# Shaping a minibinder against a bacterial transcriptional repressor

A tyrosine stands on a helix of this bacterial transcriptional repressor, among charged side chains and close to a short loop. A 91-residue minibinder meets this site mainly with its β-strands. The structures and binding outcomes discussed here are all computed predictions, not measurements.

Target sequence: MDDAGFRRTRAREAVLRLLEKSGRPLSHQEIQKGLKEGACDRVTIYRALETLHSAGLLHRIQGSDGLWRFCAHRSTAGACPSNHIHFLCQGCGKMSCLPEQPLPWIQAPKGAAILSKQLVVHGLCAACAR

Starting binder: GNNYNEYEAEVYLSSKDAKKARRLIRRYGATILAGAKEGDEVAAIVKVFYGKLLDFVREAKSLGMKADILDMNASLVPEEDLKEIFSLLNQ

Folding the sequences together gives this model.
């Protein structure tokens, strides 16, 4: 068993645990702020997110602002499944899930499989719309 | 447009060529917030002023670097710049 694999595991576990608790997609900066100061350096957080996404343990959702947000496939806070619409507030930059509004059914091209669907709407949340 | 020079975006970069990455960062006056080496790649998180952000992203991508914006207030970036930045980052 590779010692390097065990050392990299702590950063990925901390990031995944945070995402599982969050109940909404979080940006890189929100993840950095949600971890204890000094627990992981910021490049390590970025690379952990990349690895977790490649391993299929999280979704990433790109907003109209070009920023990626991340959520765990399963969340103890009720999950933000990839089959739902997301709302991006352009005023504060926070993304939320609209869990009562699933994405429409999509007919895949012949011989293809749909692995994920995403729809992001953007606007102003109640606080930013005042 | 509204050009807020005191506002900065946070940008992730990685490159297999540390000299090119350092030159790019210096050329745009970006502030290094974090840096790391992983194998033959160097990576950094830098702050880049909004007024230089589009040109910074264009040049990073043209040099073959990986780049992502990690944080910014998109409401303060001109819409046309934001569209081009988004397009470049998804290539």
């Amino acid at each position: 068993m590779d010692d390097a694999g065990f050392r990299r595991t702590r950063a990925r576990e901390a990031v995944l645990r945070l995402l599982e608790k969050s109940g909404r997609p979080l940006s890189h900066q929100e993840i950095q702020k949600g971890l204890k100061e000094g627990a992981c350096d910021r490049v390590t957080i970025y690379r952990a997110l990349e690895t977790l996404h490649s391993a299929g343990l999280l979704h990433r959702i790109q907003g109209s602002d070009g920023l990626w947000r991340f959520c765990a496939h399963r969340s103890t806070a009720g999950a933000c499944p990839s089959n739902h619409i997301h709302f991006l507030c352009q005023g504060c930059g926070k993304m939320s899930c609209l869990p009562e509004q699933p994405l429409p059914w999509i007919q895949a091209p012949k011989g293809a499989a749909i692995l994920s669907k995403q729809l992001v709407v953007h606007g102003l949340c109640a606080a930013c719309a005042r | 447009g509204n050009n807020y020079n005191e506002y900065e975006a946070e940008v992730y970069l990685s490159s297999k060529d540390a000299k090119k990455a350092r030159r790019l960062i210096r050329r745009y006056g970006a502030t290094i917030l974090a840096g790391a080496k992983e194998g033959d790649e160097v990576a950094a998180i830098v702050k880049v002023f909004y007024g230089k952000l589009l040109d910074f992203v264009r040049e990073a991508k043209s040099l073959g670097m990986k780049a992502d914006i990690l944080d910014m207030n998109a409401s303060l970036v001109p819409e046309e710049d934001l569209k081009e930045i988004f397009s470049l980052l998804n290539q």

Each step changes the current lead, the best binder so far, which is initially the starting sequence.

## The sheet and its charged rim

Do A36V, I45L, D71S and L82A improve predicted affinity? No, it is far poorer. In the lead, A36 rests on target V43, I45 on target R42 and V43, and D71 hydrogen-bonds to target Q29, while L82 makes no lasting contact. Crowding or a lost bond could explain why the variant cannot be placed reliably.

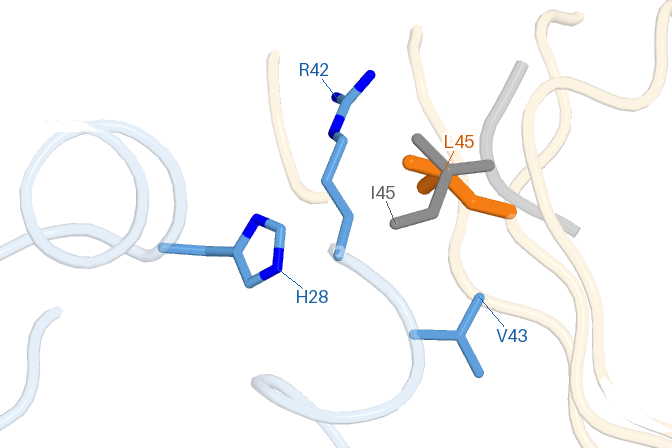
I45L beside target H28, R42 and V43, with the old side chain gray, the new one orange and target residues blue. These views use one predicted model apiece and draw its polar contacts as dashes; a bond that most other predictions lack is treated as absent in the text.

Would a variant with K16N, V42A, D68V and D81E be expected to bind less well? Yes, less well, and its placement is uncertain. Only binder D68 has a steady contact to lose, packing against and hydrogen-bonding to target Y46. Valine cannot make that bond, which makes D68V the likeliest cause.

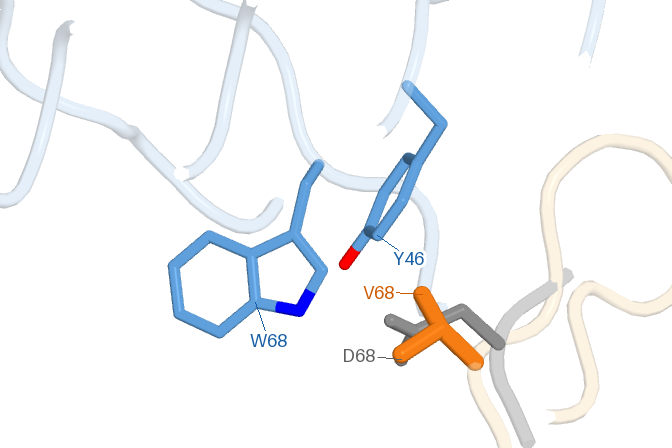
D68V beside target Y46 and W68.

Which is predicted to bind more tightly, the current lead or a variant with E10Y and L33F? The lead, by far; the variant has no dependable binding mode. Tyrosine removes the salt bridge from E10 to target R42, and phenylalanine adds bulk where L33 only grazes that arginine.

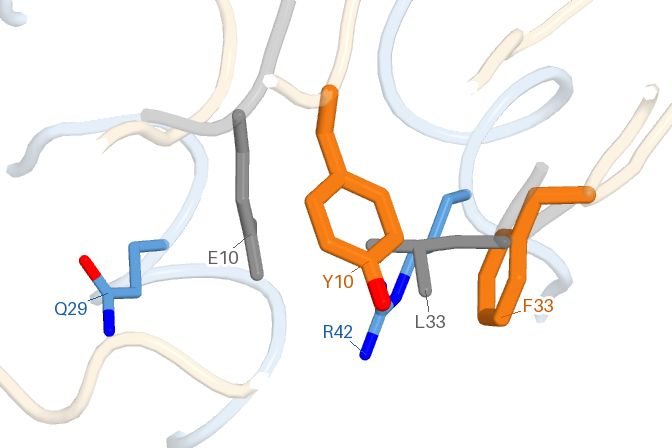
E10Y and L33F beside target Q29 and R42.

Which way does E41M shift predicted affinity? Sharply downward, leaving the complex ill defined. Binder E41 merely brushes target R47, so direct contact explains little. Its negative charge may help at a distance.

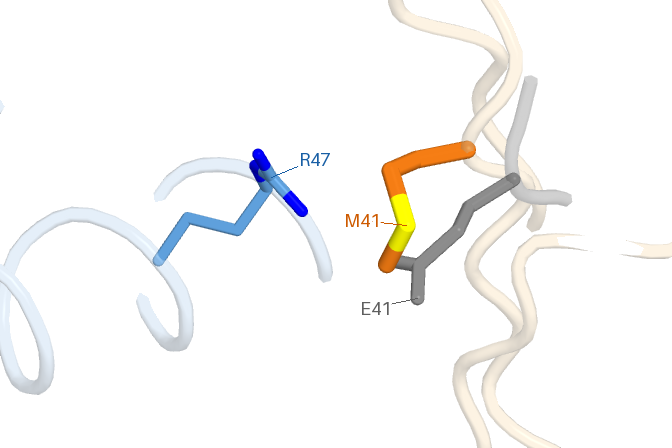
E41M beside target R47.

Does E10F give better predicted affinity? No, far poorer, with no convincing arrangement on the target. This lone change suggests that an aromatic ring cannot replace the acid that pairs with target R42.

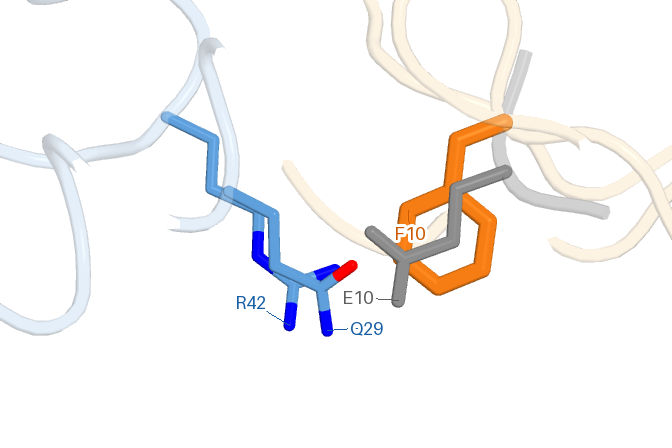
E10F beside target Q29 and R42.

## The loop and the neighboring strands

Would M72Y be expected to bind less well? No, it would bind better, and it becomes the current lead. Methionine only skims target D65 and L67, whereas tyrosine packs against both and hydrogen-bonds to the backbone of D65. A rigid ring with a polar tip seems to suit this mixed surface, outweighing binder A74's lost contact with target D65.

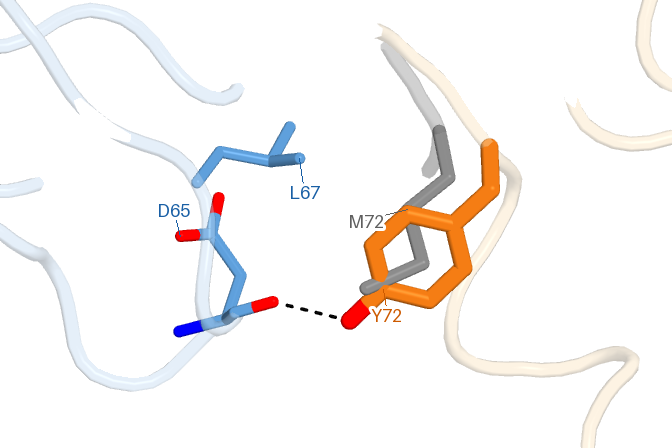
M72Y beside target D65 and L67.

Between the current lead and a variant with Y4F, I45K, D71Q and F86L, which is modelled as tighter? The lead, by a wide margin; the variant's position is unresolved. Y4 has no steady contact, D71 bonds to target Q29, and F86 lies on target G66. I45K is especially suspect because it puts positive charge against target R42 and V43.

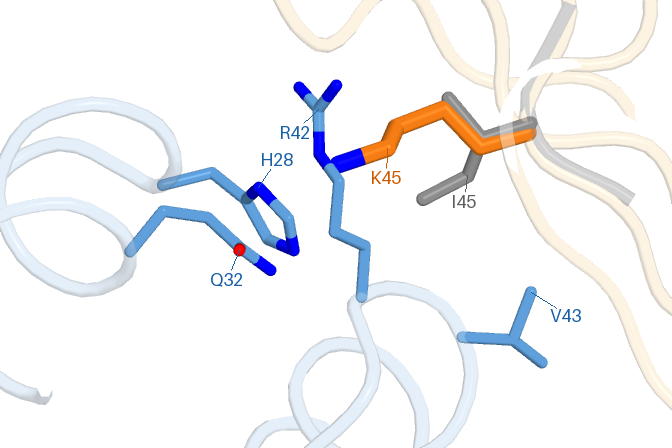
I45K, overlaid on the earlier design's pose, beside target H28, Q32, R42 and V43.

Where do E38H, K66Y, D68Q and F86Y move predicted affinity? Far downward, without a trustworthy complex. In the lead, E38 pairs with target R8 and R47, and K66 with target E50; both charges disappear. The side chains meeting target Y46 and G66 also change, so the blame cannot be apportioned.

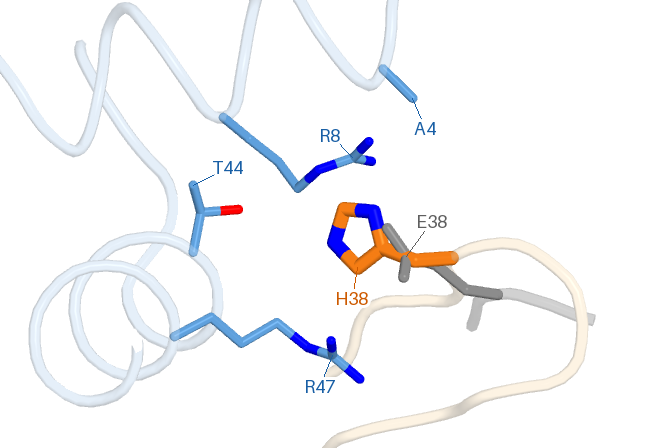
E38H beside target A4, R8, T44 and R47.

Does A34S raise predicted affinity? No, it is much poorer, and the binder's placement becomes unreliable. Alanine lies just within reach of target R42 and V43. A hydroxyl may be costly here unless it finds a partner, but the contacts do not establish why.

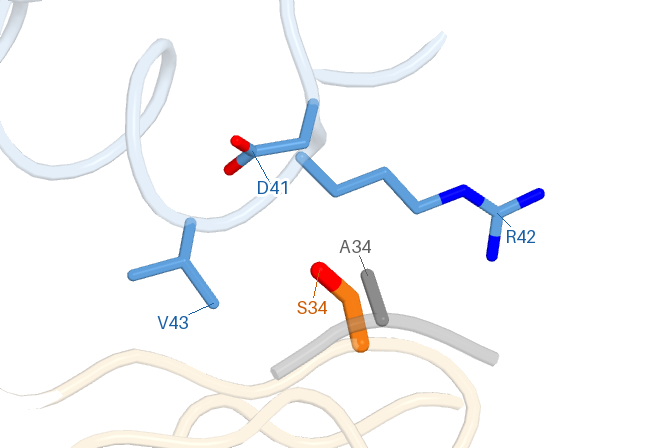
A34S beside target D41, R42 and V43.

Would Y12I with I45T be expected to bind less well? Yes, far less well, with no clear docking position. Y12 packs on target Y46 and hydrogen-bonds to target R47, and isoleucine offers neither ring nor hydroxyl. Threonine also brings polarity against target V43, so either change could hurt.

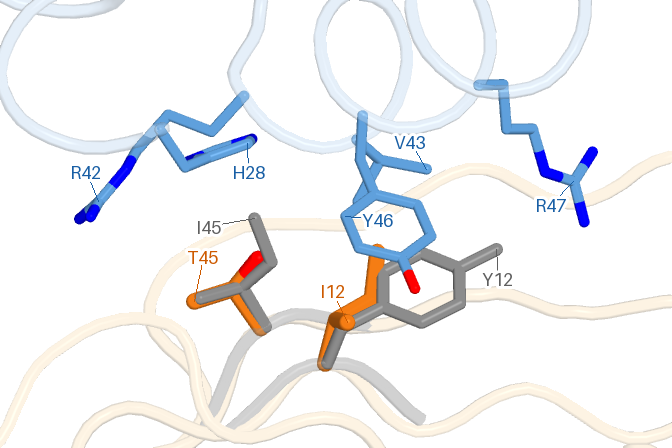
Y12I and I45T, overlaid on the earlier design's pose, beside target H28, R42, V43, Y46 and R47.

Which looks tighter in the models, the current lead or a variant with I45V, L70A, Y72F and N90D? The lead, by far; the variant's fit is undetermined. Side chains shrink at 45, over target R42 and V43, and at 70, over target H28 and Y46. Y72 loses its hydroxyl beside target D65, and N90's bond to target Q62 is at risk. No single cause is isolated.

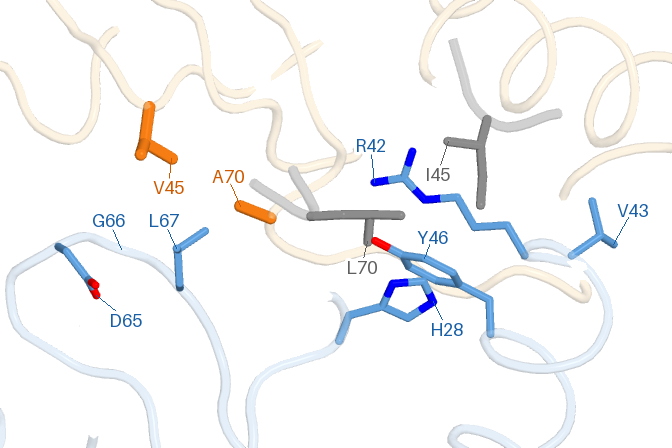
L70A and I45V beside target H28, R42, V43, Y46, D65, G66 and L67.

In which direction do A34S, S62A, D71H and A74S shift predicted affinity? Upward, and all four are carried forward. S34 now hydrogen-bonds to target D41 and the backbone of target V43. H71 preserves the bond and packing with target Q29, while binder A62 and S74 make no steady contact. Since A34S fares badly alone, its companions may help the serine reach its partners.

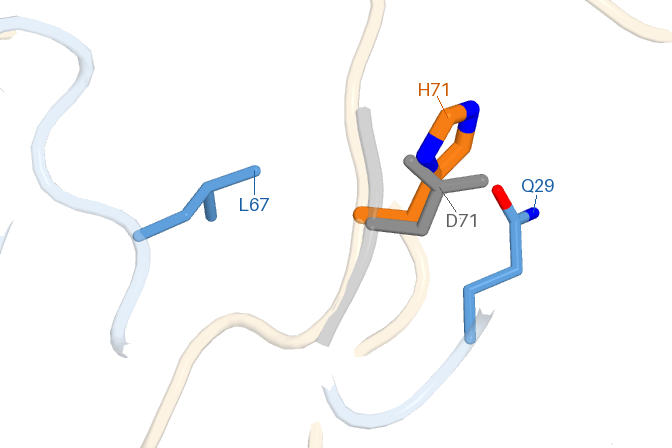
D71H beside target Q29 and L67.

## The strands facing the target's arginines

Do E10D and E41D improve predicted affinity? No, it is far poorer, and no credible complex emerges. Both changes keep the charge but shorten the side chain, near target R42 and R47 respectively. Reach therefore seems to matter for at least one.

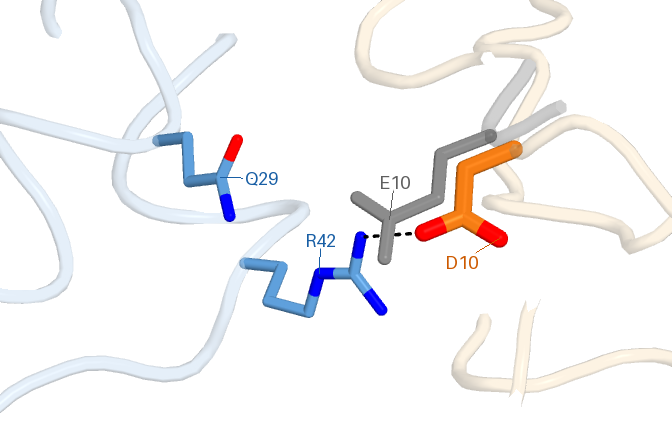
E10D beside target Q29 and R42.

Would L33S, E38R, V42N and A43M be expected to weaken binding? Yes, greatly, leaving the binder's position in doubt. Binder L33, V42 and A43 make only glancing contacts. E38R replaces an acid paired with target R8 and R47 with another positive charge, so repulsion is a plausible contributor.

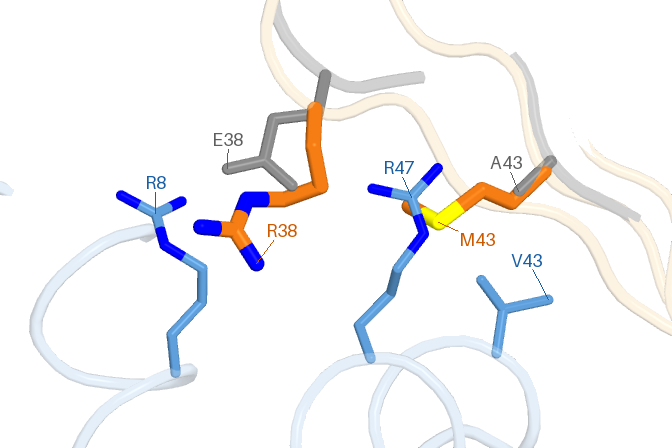
E38R and A43M, overlaid on the earlier design's pose, beside target R8, V43 and R47.

Which is predicted to hold more tightly, the current lead or a variant with I45V and N73D? The variant, which becomes the lead. V45 still packs on target R42 and V43, and D73 makes no steady contact. Binder L33 now settles against target R42 and K66 against target Y46, while A36 leaves target V43 and E38 loses its salt bridges. The smaller valine may let the sheet reseat, though N73D could share the credit.

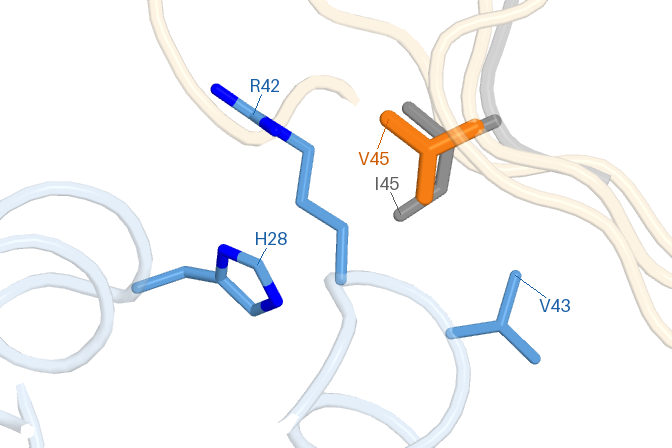
I45V beside target H28, R42 and V43.

## The strand along Y46 and the nearby helix

How do S34A, D68E, I69L and L70A shift predicted affinity? Steeply downward, with no well-supported binding mode. Alanines remove S34's hydrogen-bonding hydroxyl and most of L70's cover over target H28 and Y46. The other changes lengthen the acid bonded to target Y46 and reshape the contact with target L67. Any of these could contribute.

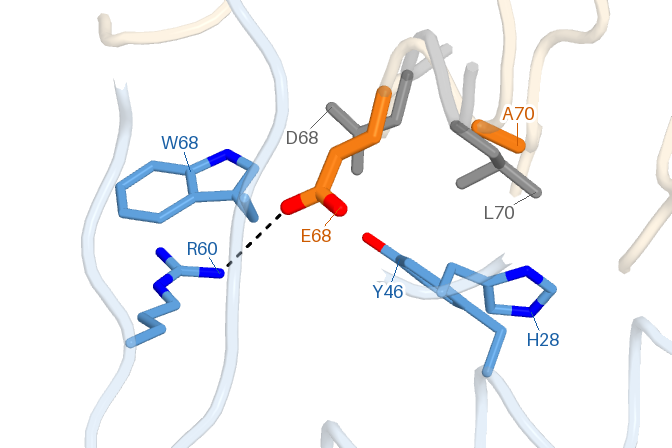
D68E and L70A beside target H28, Y46, R60 and W68.

Do L33H, A44M, K66R and H71Y give better predicted affinity? No, far poorer. H33 gains a hydrogen bond to target R42, E38 regains its bridge to target R47, and M44 stays peripheral. However, R66 pairs with target E50 without packing on target Y46, Y71 loses the bond to target Q29, and S34 loses its bond to target V43's backbone. The losses apparently outweigh the gains.

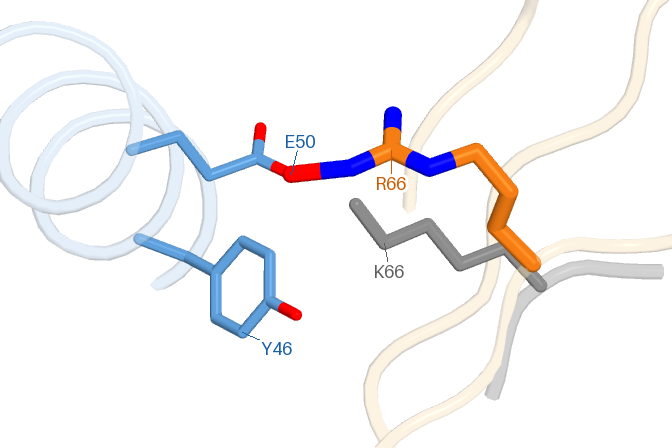
K66R beside target Y46 and E50.

Would K47N be expected to bind less well? No, about as well, so the lead stays. Neither lysine nor asparagine at this binder strand position makes steady contact, which fits the unchanged outcome.

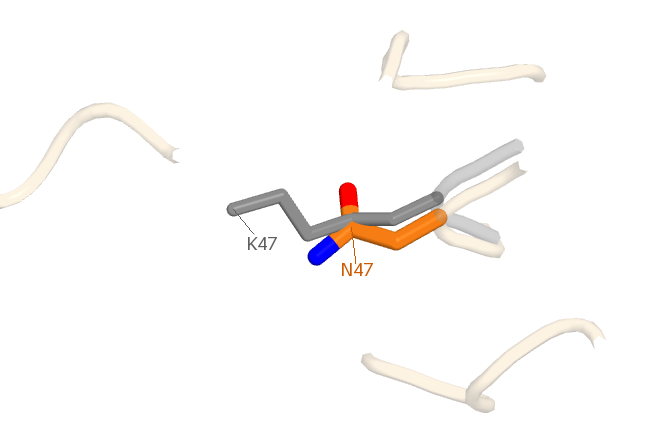
K47N, with no target residue close enough to draw.

Which is modelled as tighter, the current lead or a variant with A21L and F86L? Neither; they look equivalent, and the lead is kept. Binder position 21 stays out of contact. Leucine at 86 only brushes target S64, D65 and G66, where phenylalanine packs on G66, and E38's bridge to target R47 returns. The ring appears dispensable in this setting.

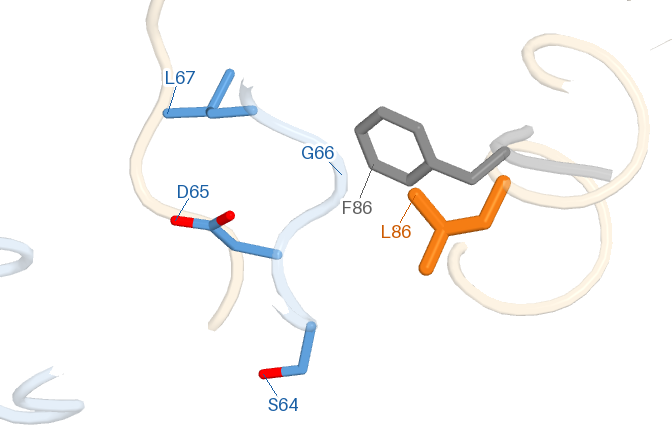
F86L beside target S64, D65, G66 and L67.

## The whole interface

The best design carries A34S, I45V, S62A, D71H, M72Y, N73D and A74S. It is predicted to bind far better than the starting binder, with a confidently modelled interface.

Final binder: GNNYNEYEAEVYLSSKDAKKARRLIRRYGATILSGAKEGDEVAAVVKVFYGKLLDFVREAKALGMKADILHYDSSLVPEEDLKEIFSLLNQ

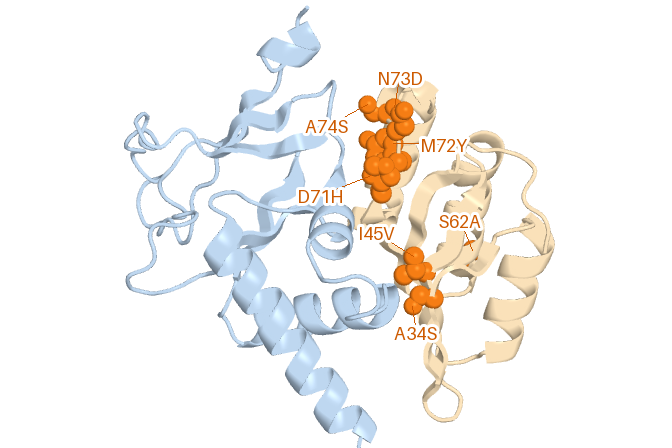
The final complex, with the target pale blue, the binder pale orange and side chains that differ from the start as orange spheres.

Around target R42 and V43, the predictions favor a full-length acid at binder position 10, leucine at 33 and a compact nonpolar side chain at 45. Serine at 34 bonds to target D41 and the V43 backbone, but is favored only in company with other changes.

Around target Y46, the favored binder keeps aromatic Y12, hydrogen-bonding D68, nonpolar L70 and K66, which also pairs with target E50. Support for these comes from contacts and combined changes. At the edge, H71 bonds to target Q29, N90 to target Q62, and I69 packs on target L67. The clearest individual gain is tyrosine at 72, against target D65 and L67.

The predictions disfavor an aromatic residue at binder position 10, methionine in place of E41 and, less certainly, added positive charge facing the target's arginines or alanine at 70. Binder positions 21, 47 and 86 appear more forgiving.